# Redesigning a nanobody against a Deinococcus DUF2171 protein

An arginine on a strand of the target, a few residues before an acidic loop, gave this binding site its most distinctive feature. The target was a DUF2171 domain-containing protein from Deinococcus, and the binder was a 124-residue nanobody. All structures and binding outcomes here came from computation rather than experiment.

Target sequence: MESLRAQITEHLQVKDINGEHVGTVDHLDGDQIKLTKSGSPDGQHHYVSLSDVRSADEVAVYLSKTREEVMA

Starting nanobody: QVKLEESGGGLVQAGGSLRLSCAASERTLSIDPMAWFRQAPGAEREFVAVISPFEGRTYYADSVKGRFTISRDNAKVTVYLQMNNLKREDTAVYFCAVTLLAFKSVSPEDVLYWGQGTQVTVSS

The two are predicted to dock like this:
């Protein structure tokens, strides 16, 4: 968990379970990943729970749910 | 529970090639970072290669760069390790792994699931 938190940094892409774009990381706020307005499909800040993160690499955070499930 | 099953190991002469396969019991291989590790007798398990989810960016240990290629076949839920120009020091048990993180290398502590391993023996 600490290793994962350290890797969730500004500018990472966020992709859903199907590889579809969800948004771009602004910063990690507690257990919530705040997404940028410019990186979101609807232009608004959204949040993604850290508990929905399946994995991460140097370019993206990958979620365990679909974009629809996360933004609902 | 994810179960990983390696195959393709065996005895091969130095300079030869082998292709290892890793199959998962679930649809994890396309959506998870996948790695290969190896463990020689008396040594710690060491990172060999990793492939990222979806687009498949790859990273390799310096000792295998240019000789080994990690890849996956999303249609068959299979990850491969193509090993060319094998050397005696490549002799080890090779493990497939699902990882949480897939940066320029993978720490064993970030591995979520290990395979049982497949033996590769390189003779002269």

Numbering runs sequentially along each chain and follows no antibody scheme. In the starting model, the nanobody's CDR1 loop met target Ile17, Arg54 and Ser55. CDR2 covered target Asn18, Gly19, Tyr62 and the acidic pair Asp57 and Glu58. CDR3 paired its backbone with target Ala56 and rested against the target's N-terminal helix. Each trial altered the running best, initially this design.

## Trial 1: Pro33Asn/Phe54Pro/Tyr59Ser

Pro33Asn/Phe54Pro/Tyr59Ser left the nanobody a far weaker predicted binder. In CDR1, Pro33 had rested on target Ser55. In CDR2, Phe54 had covered target Asn18, Gly19 and Tyr62, while Tyr59 hydrogen-bonded to target Glu58. The variant could not be placed reliably on the target. Losing both aromatic rings plausibly removed useful surface, and moving a proline may have reshaped the loops. The starting design was kept.

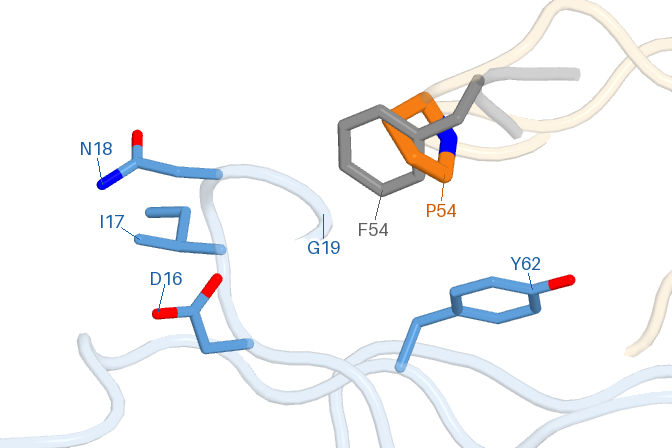
Phe54Pro near target Asn18, Gly19 and Tyr62, with the old side chain gray, the new one orange and the target's residues blue. Here and below, any dashes link polar atoms that lie close in one sampled model; the text counts only contacts that most of the models share.

## Trial 2: Ser52Pro/Leu101Gly/Phe103Leu

The binder bearing Ser52Pro/Leu101Gly/Phe103Leu was predicted to underperform the running best by a wide margin. Ser52 in CDR2 had only grazed target Asp57. In CDR3, Leu101 had lain against target Ser3, Leu4 and Gln7, and Phe103 had reached from that helix to the acidic loop. No dependable pose emerged. Glycine would have removed the leucine's packing and loosened CDR3, though the other changes may also have contributed.

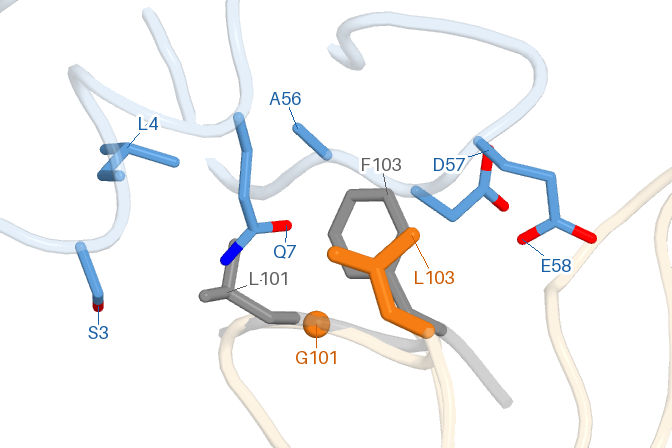
Phe103Leu and Leu101Gly near target Leu4, Gln7 and Glu58.

## Trial 3: Asp32Thr/Tyr59Arg

After Asp32Thr/Tyr59Arg, the binder showed a large loss in predicted affinity relative to the running best. Asp32 in CDR1 had formed a salt bridge with target Arg54, and binder Tyr59 had engaged target Glu58. An arginine might seem a natural partner for that glutamate, but the variant's position was too uncertain to establish any new pairing.

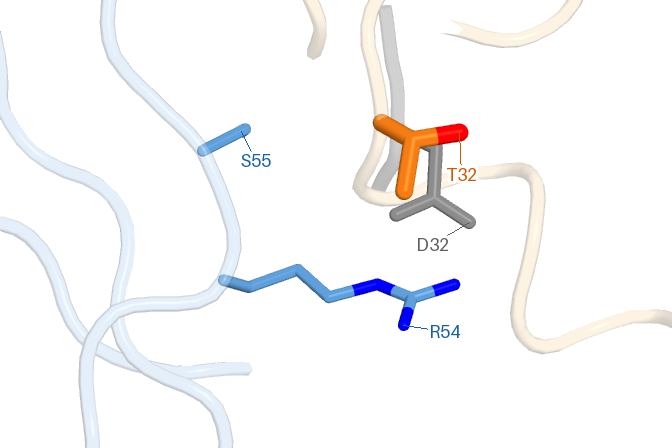
Asp32Thr beside target Arg54 and Ser55.

## Trial 4: Pro53Tyr/Tyr59His/Leu101Asn

Much weaker binding was computed for Pro53Tyr/Tyr59His/Leu101Asn. Pro53 in CDR2 had sat against target Tyr62, binder Tyr59 against target Glu58, and binder Leu101 against the helix. The new contacts were unresolved. Tyrosine may have crowded the space that suited proline, while polar asparagine was probably a poor partner for target Leu4.

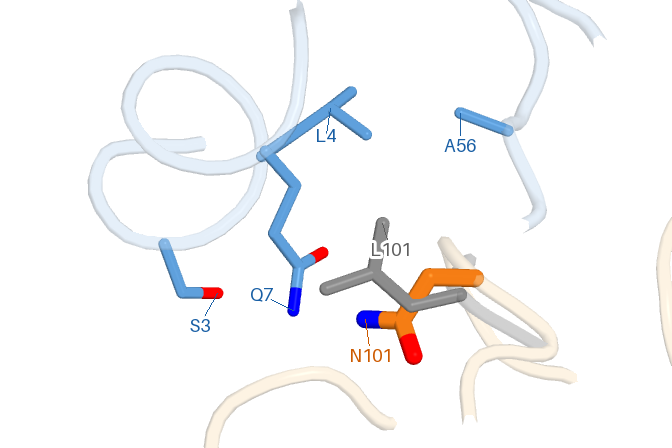
Leu101Asn near target Ser3, Leu4, Gln7 and Ala56.

## Trial 5: Ala102Trp/Phe103Gly

In the model, the Ala102Trp/Phe103Gly variant looked like a worse binder than the running best. Ala102 in CDR3 had shared a backbone hydrogen bond with target Ala56, whereas tryptophan merely leaned on that residue. Binder Gly103 scarcely reached target Glu58, and binder Leu100 lost its contact with target Leu4. The added bulk apparently could not make up for a disturbed CDR3.

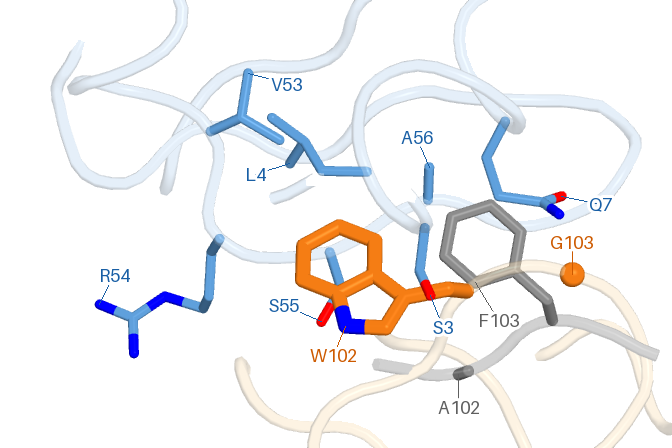
Ala102Trp and Phe103Gly near target Leu4, Gln7 and Ala56, with the old binder laid onto the new pose.

## Trial 6: Glu55Leu/Leu101Phe/Ala102Pro

Glu55Leu/Leu101Phe/Ala102Pro left the nanobody a much weaker binder in the prediction. Glu55 in CDR2 had held no steady contact, while binder Leu101 had met the helix and binder Ala102 the backbone of target Ala56. The variant had no trustworthy pose. Proline lacks an amide hydrogen and restricts the backbone, so it may have prevented CDR3 from pairing with the target strand.

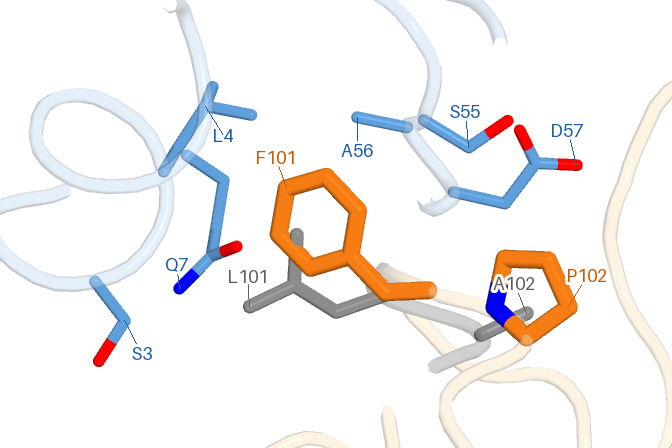
Leu101Phe and Ala102Pro near target Leu4, Gln7 and Ala56, with the variant laid onto the earlier design's pose.

## Trial 7: Asp32Phe/Leu100Phe

The binder bearing Asp32Phe/Leu100Phe fell far short of the running best in predicted binding. Binder Asp32 had paired with target Arg54, and Leu100 in CDR3 had touched target Leu4 while bonding to the backbone of target Ala56. Large rings may have fitted poorly along this strand, but without a reliable complex, crowding remained a conjecture.

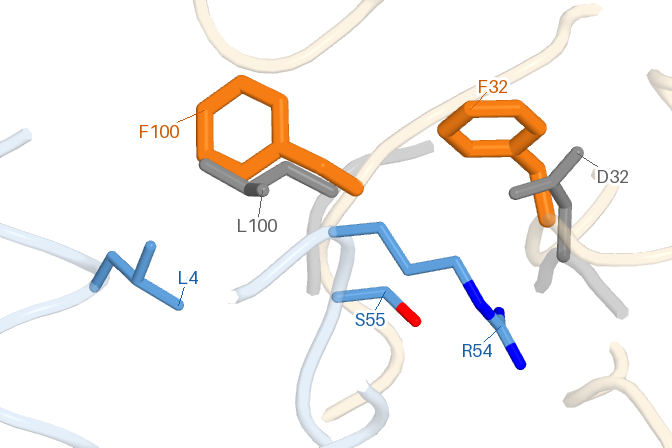
Leu100Phe and Asp32Phe near target Leu4, Arg54 and Ser55.

## Trial 8: Asp32Glu/Pro33Trp

After Asp32Glu/Pro33Trp, the binder was expected to lose much of its affinity. Glutamate preserved the charge with which binder Asp32 had met target Arg54, although on a longer arm. Tryptophan replaced a compact, rigid proline lying against target Ser55. Either change could have unsettled CDR1, and no convincing pose was found.

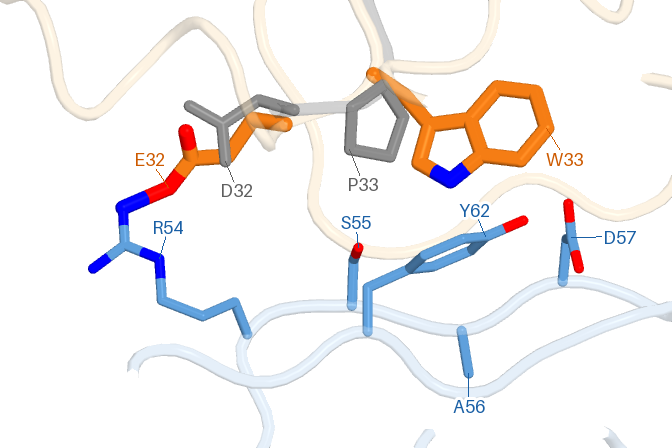
Pro33Trp and Asp32Glu near target Arg54, Ser55 and Tyr62.

## Trial 9: Ser30Arg/Ile31Ala/Asp32Asn

Tighter binding was computed for Ser30Arg/Ile31Ala/Asp32Asn. Ser30 in CDR1 had lacked a steady partner, but arginine lay against target Ile17 and hydrogen-bonded to its backbone and to target Asn18. Binder Ala31 kept the contact with target Ile17, gave up that with target Arg54, and gained a hydrogen bond from its own backbone to target Ser55. Binder Asn32 still touched target Arg54, without the salt bridge.

Elsewhere, the backbone of binder Thr28 bonded to target Arg54, and binder Lys104 met target Glu58. The smaller alanine may have let CDR1 settle closer, with new hydrogen bonds outweighing the lost charge pair. No change was tested alone, and all three were carried forward as the running best.

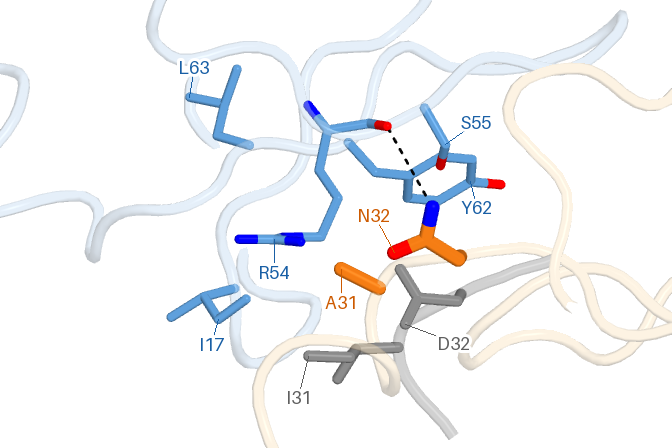
Ile31Ala and Asp32Asn near target Ile17, Arg54 and Ser55.

## Trial 10: Thr28Ile/Leu100Arg

The modelled Thr28Ile/Leu100Arg variant looked like a far worse binder than the new running best. Both binder residues had worked through their backbones, Thr28 with target Arg54 and Leu100 with target Ala56. Such bonds can survive substitution, yet this variant could not be positioned with confidence. A long, charged side chain near target Leu4 was one plausible cause.

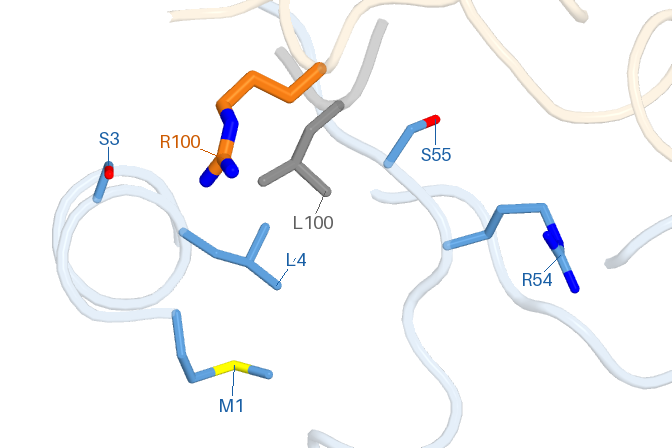
Leu100Arg near target Met1, Leu4 and Arg54, with the variant laid onto the earlier design's pose.

## Trial 11: Ser52Arg/Lys104Ile

Ser52Arg/Lys104Ile left the nanobody a far weaker predicted binder. Where serine had only brushed the target, binder Arg52 formed salt bridges with target Asp57 and Glu58. However, Ile104 in CDR3 lost the lysine's contact with target Glu58. Binder Thr28, Glu55 and Arg57 also lost their respective contacts with target Arg54, Lys15 and Val59. Attractive local charge pairs apparently came at the expense of the wider fit.

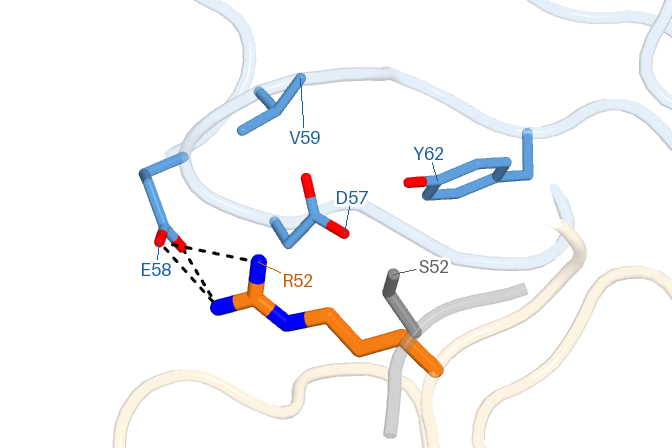
Ser52Arg near target Asp57, Glu58, Val59 and Tyr62.

## Trial 12: Pro53Asn/Tyr59Phe

The binder bearing Pro53Asn/Tyr59Phe greatly underperformed the running best in the prediction. These CDR2 changes removed the proline ring that had met target Tyr62 and the hydroxyl from the tyrosine that had bonded to target Glu58. The resulting pose was uncertain. Greater loop flexibility, lost packing and lost hydrogen bonding could each have played a part.

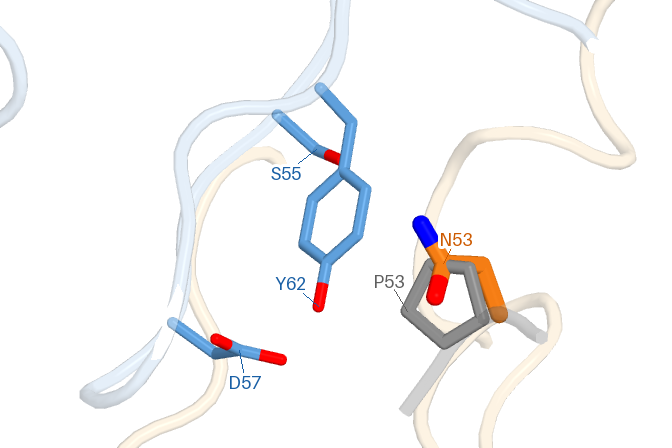
Pro53Asn near target Ser55, Asp57 and Tyr62.

## Trial 13: Arg30Gly/Leu101Phe/Phe103Leu

After Arg30Gly/Leu101Phe/Phe103Leu, the binder showed a loss in computed affinity. Both new CDR3 side chains touched the same target residues as their predecessors. Binder Gly30, by contrast, lost the arginine's hold on target Ile17 and Asn18, and binder Thr28 released target Arg54. Binder Ser52 gained a hydrogen bond to target Asp57. The contacts pointed to CDR1 as the likelier source of the loss.

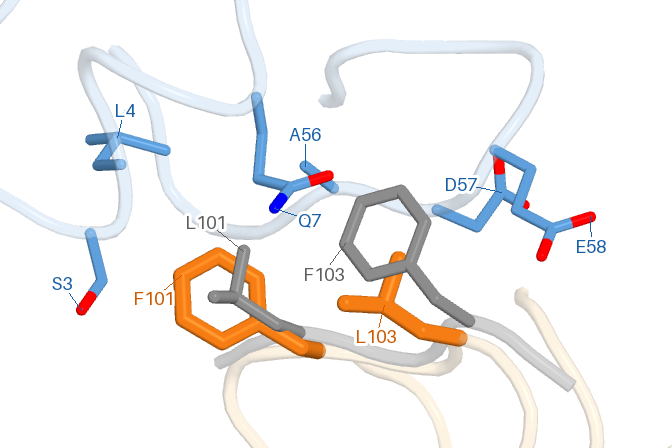
Leu101Phe and Phe103Leu near target Leu4, Gln7, Asp57 and Glu58.

## Trial 14: Ala31Ser/Tyr59Phe/Phe103Val

Weaker binding was computed for Ala31Ser/Tyr59Phe/Phe103Val. Binder Ser31 gained a hydrogen bond to the backbone of target Leu63 and shifted its packing from target Ile17 to Arg54. Binder Val103 kept the previous contacts, but binder Phe59 no longer bonded to target Glu58. Again binder Ser52 gained its bond and Thr28 lost its own. The missing tyrosine hydroxyl and the rearranged CDR1 were both plausible costs.

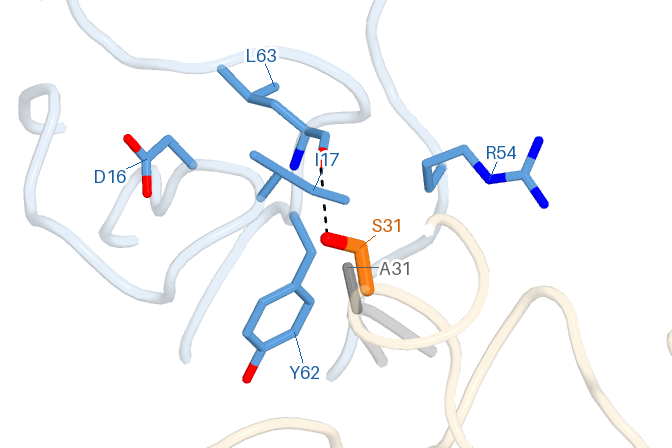
Ala31Ser near target Ile17, Arg54 and Leu63.

## Trial 15: Thr28Asp/Phe103Ser

In the model, the Thr28Asp/Phe103Ser variant looked like a better binder than the running best. Asp28 in CDR1 kept the backbone hydrogen bond to target Arg54 and added a salt bridge, giving that arginine an acidic partner again. Ser103 in CDR3 touched target Glu58 but no longer Gln7 or Asp57. Binder Ser52 bonded to target Asp57, while binder Lys104 left target Glu58.

The salt bridge offered the simplest explanation, though a small polar residue may also have suited the acidic loop. Both changes were carried forward.

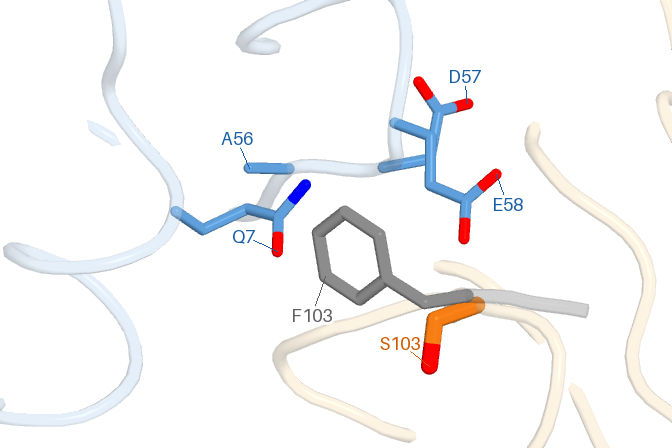
Phe103Ser near target Gln7, Ala56, Asp57 and Glu58.

## Trial 16: Pro53Val/Phe54Lys/Ser103Tyr

Pro53Val/Phe54Lys/Ser103Tyr left the nanobody a much weaker predicted binder than the updated running best. Binder Pro53 and Phe54 had together covered target Tyr62, and binder Ser103 had touched target Glu58. No reliable arrangement emerged. Because earlier designs had accommodated a ring at binder position 103, disruption of CDR2 seemed the likelier cause.

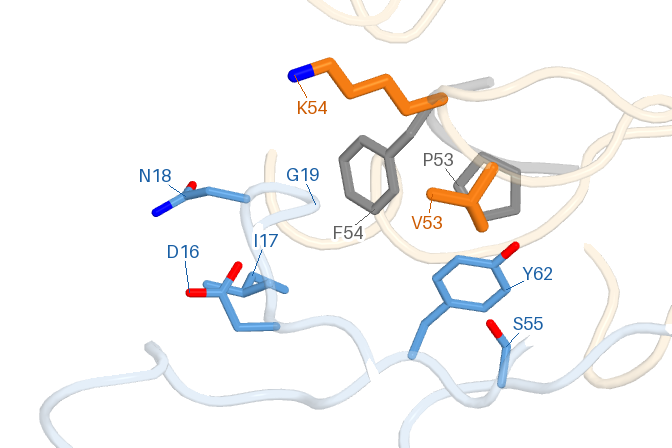
Phe54Lys and Pro53Val near target Asn18, Gly19 and Tyr62.

## Trial 17: Pro33Lys/Phe54Leu/Arg57Lys

The binder bearing Pro33Lys/Phe54Leu/Arg57Lys was predicted to trail far behind the running best. Arg57 in CDR2 had formed a salt bridge with target Asp57 and lain against target Val59. Lysine kept its charge, and leucine kept the hydrophobicity of binder Phe54, but neither kept the shape. Replacing binder Pro33 also put a long, charged chain where a compact ring had met target Ser55. The uncertain pose left these effects unresolved.

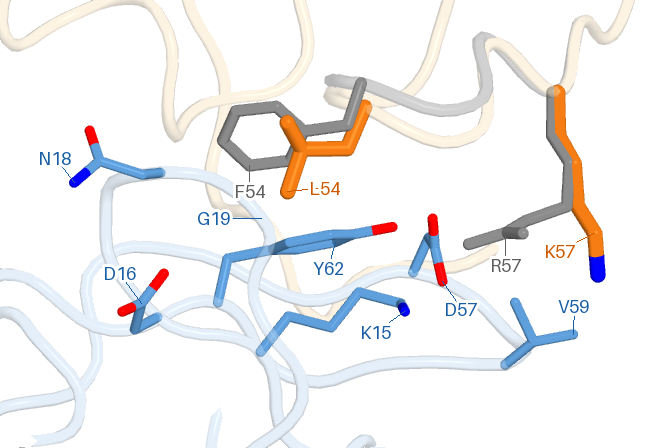
Phe54Leu and Arg57Lys near target Asn18, Asp57, Val59 and Tyr62, with the variant laid onto the earlier design's pose.

## Trial 18: Phe54Asp/Leu100Gly/Ala102Val

After Phe54Asp/Leu100Gly/Ala102Val, the binder showed a steep loss in predicted affinity. The changes removed the ring beside target Tyr62 and the side chain against target Leu4, and altered both CDR3 residues bonded to target Ala56. New contacts could not be assigned, but reduced hydrophobic packing and disturbed backbone pairing were reasonable suspects.

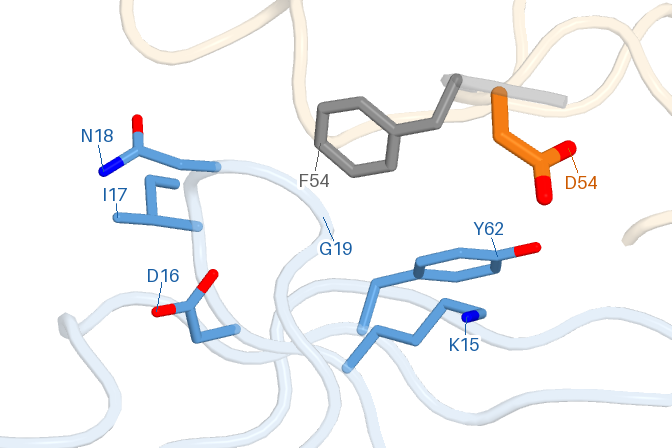
Phe54Asp near target Asn18, Gly19 and Tyr62, with the variant laid onto the earlier design's pose.

## Trial 19: Arg30Gln/Phe54Arg

Far weaker binding was computed for Arg30Gln/Phe54Arg. Binder Gln30 held no steady contact. The new arginine at binder position 54 took over the bond to the backbone of target Ile17 and touched target Asn18, but left target Gly19 and Tyr62. Binder Ala31 shifted from target Ile17 and Ser55 to Arg54, and binder Asn32 lost its bond to that arginine's backbone. Added packing by binder Ser52 and Tyr59 against target Asp57 apparently did not compensate, and the variant was discarded.

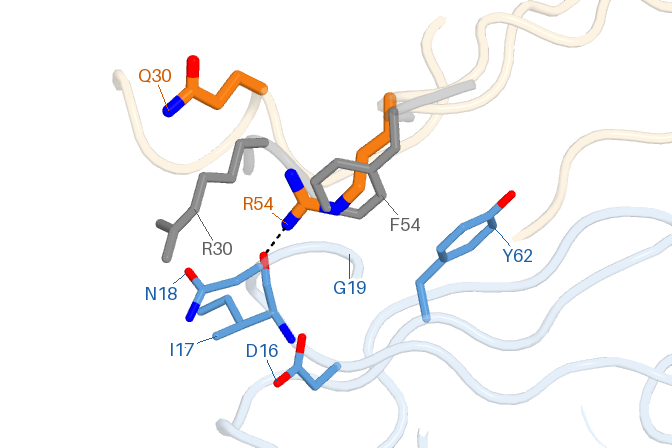
Phe54Arg and Arg30Gln near target Ile17, Asn18, Gly19 and Tyr62.

## The resulting design

The best design came from trial 15 and carried Thr28Asp/Ser30Arg/Ile31Ala/Asp32Asn/Phe103Ser. It was predicted to bind far better than the starting nanobody, through a confidently modelled interface.

Final nanobody: QVKLEESGGGLVQAGGSLRLSCAASERDLRANPMAWFRQAPGAEREFVAVISPFEGRTYYADSVKGRFTISRDNAKVTVYLQMNNLKREDTAVYFCAVTLLASKSVSPEDVLYWGQGTQVTVSS

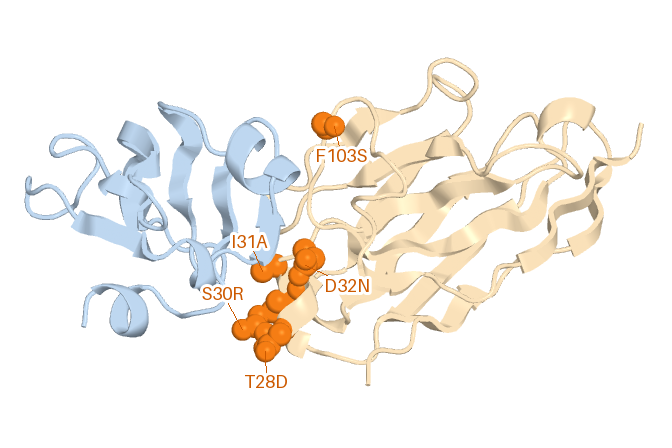
The whole final complex, with the target pale blue, the binder pale orange and the side chains that differ from the start as orange spheres.

## What this target wants from a binder

In CDR1, the predictions favored a polar network: binder Asp28 and Asn32 against target Arg54, binder Arg30 reaching target Ile17 and Asn18, and compact binder Ala31 and Pro33 beside target Ser55.

In CDR2, they favored the original residues. Binder Pro53 and Phe54 supplied rings against target Tyr62, while binder Glu55 and Arg57 complemented the charges of target Lys15 and Asp57. The hydroxyl-bearing binder residues Ser52 and Tyr59 faced the acidic loop.

In CDR3, they favored leucines at binder positions 100 and 101 against the helix, with the backbones of Leu100 and a small Ala102 paired to target Ala56. Binder position 103 did not need a ring, since serine served in the best design.

The predictions disfavored variants that replaced the CDR2 rings, removed binder Arg30, put bulky side chains at binder positions 33, 100 or 102, or introduced glycine or proline into the contact loops. New salt bridges were not enough when contacts elsewhere were lost. Because every trial combined changes, these preferences applied to combinations, and the contribution of any single residue remained an inference.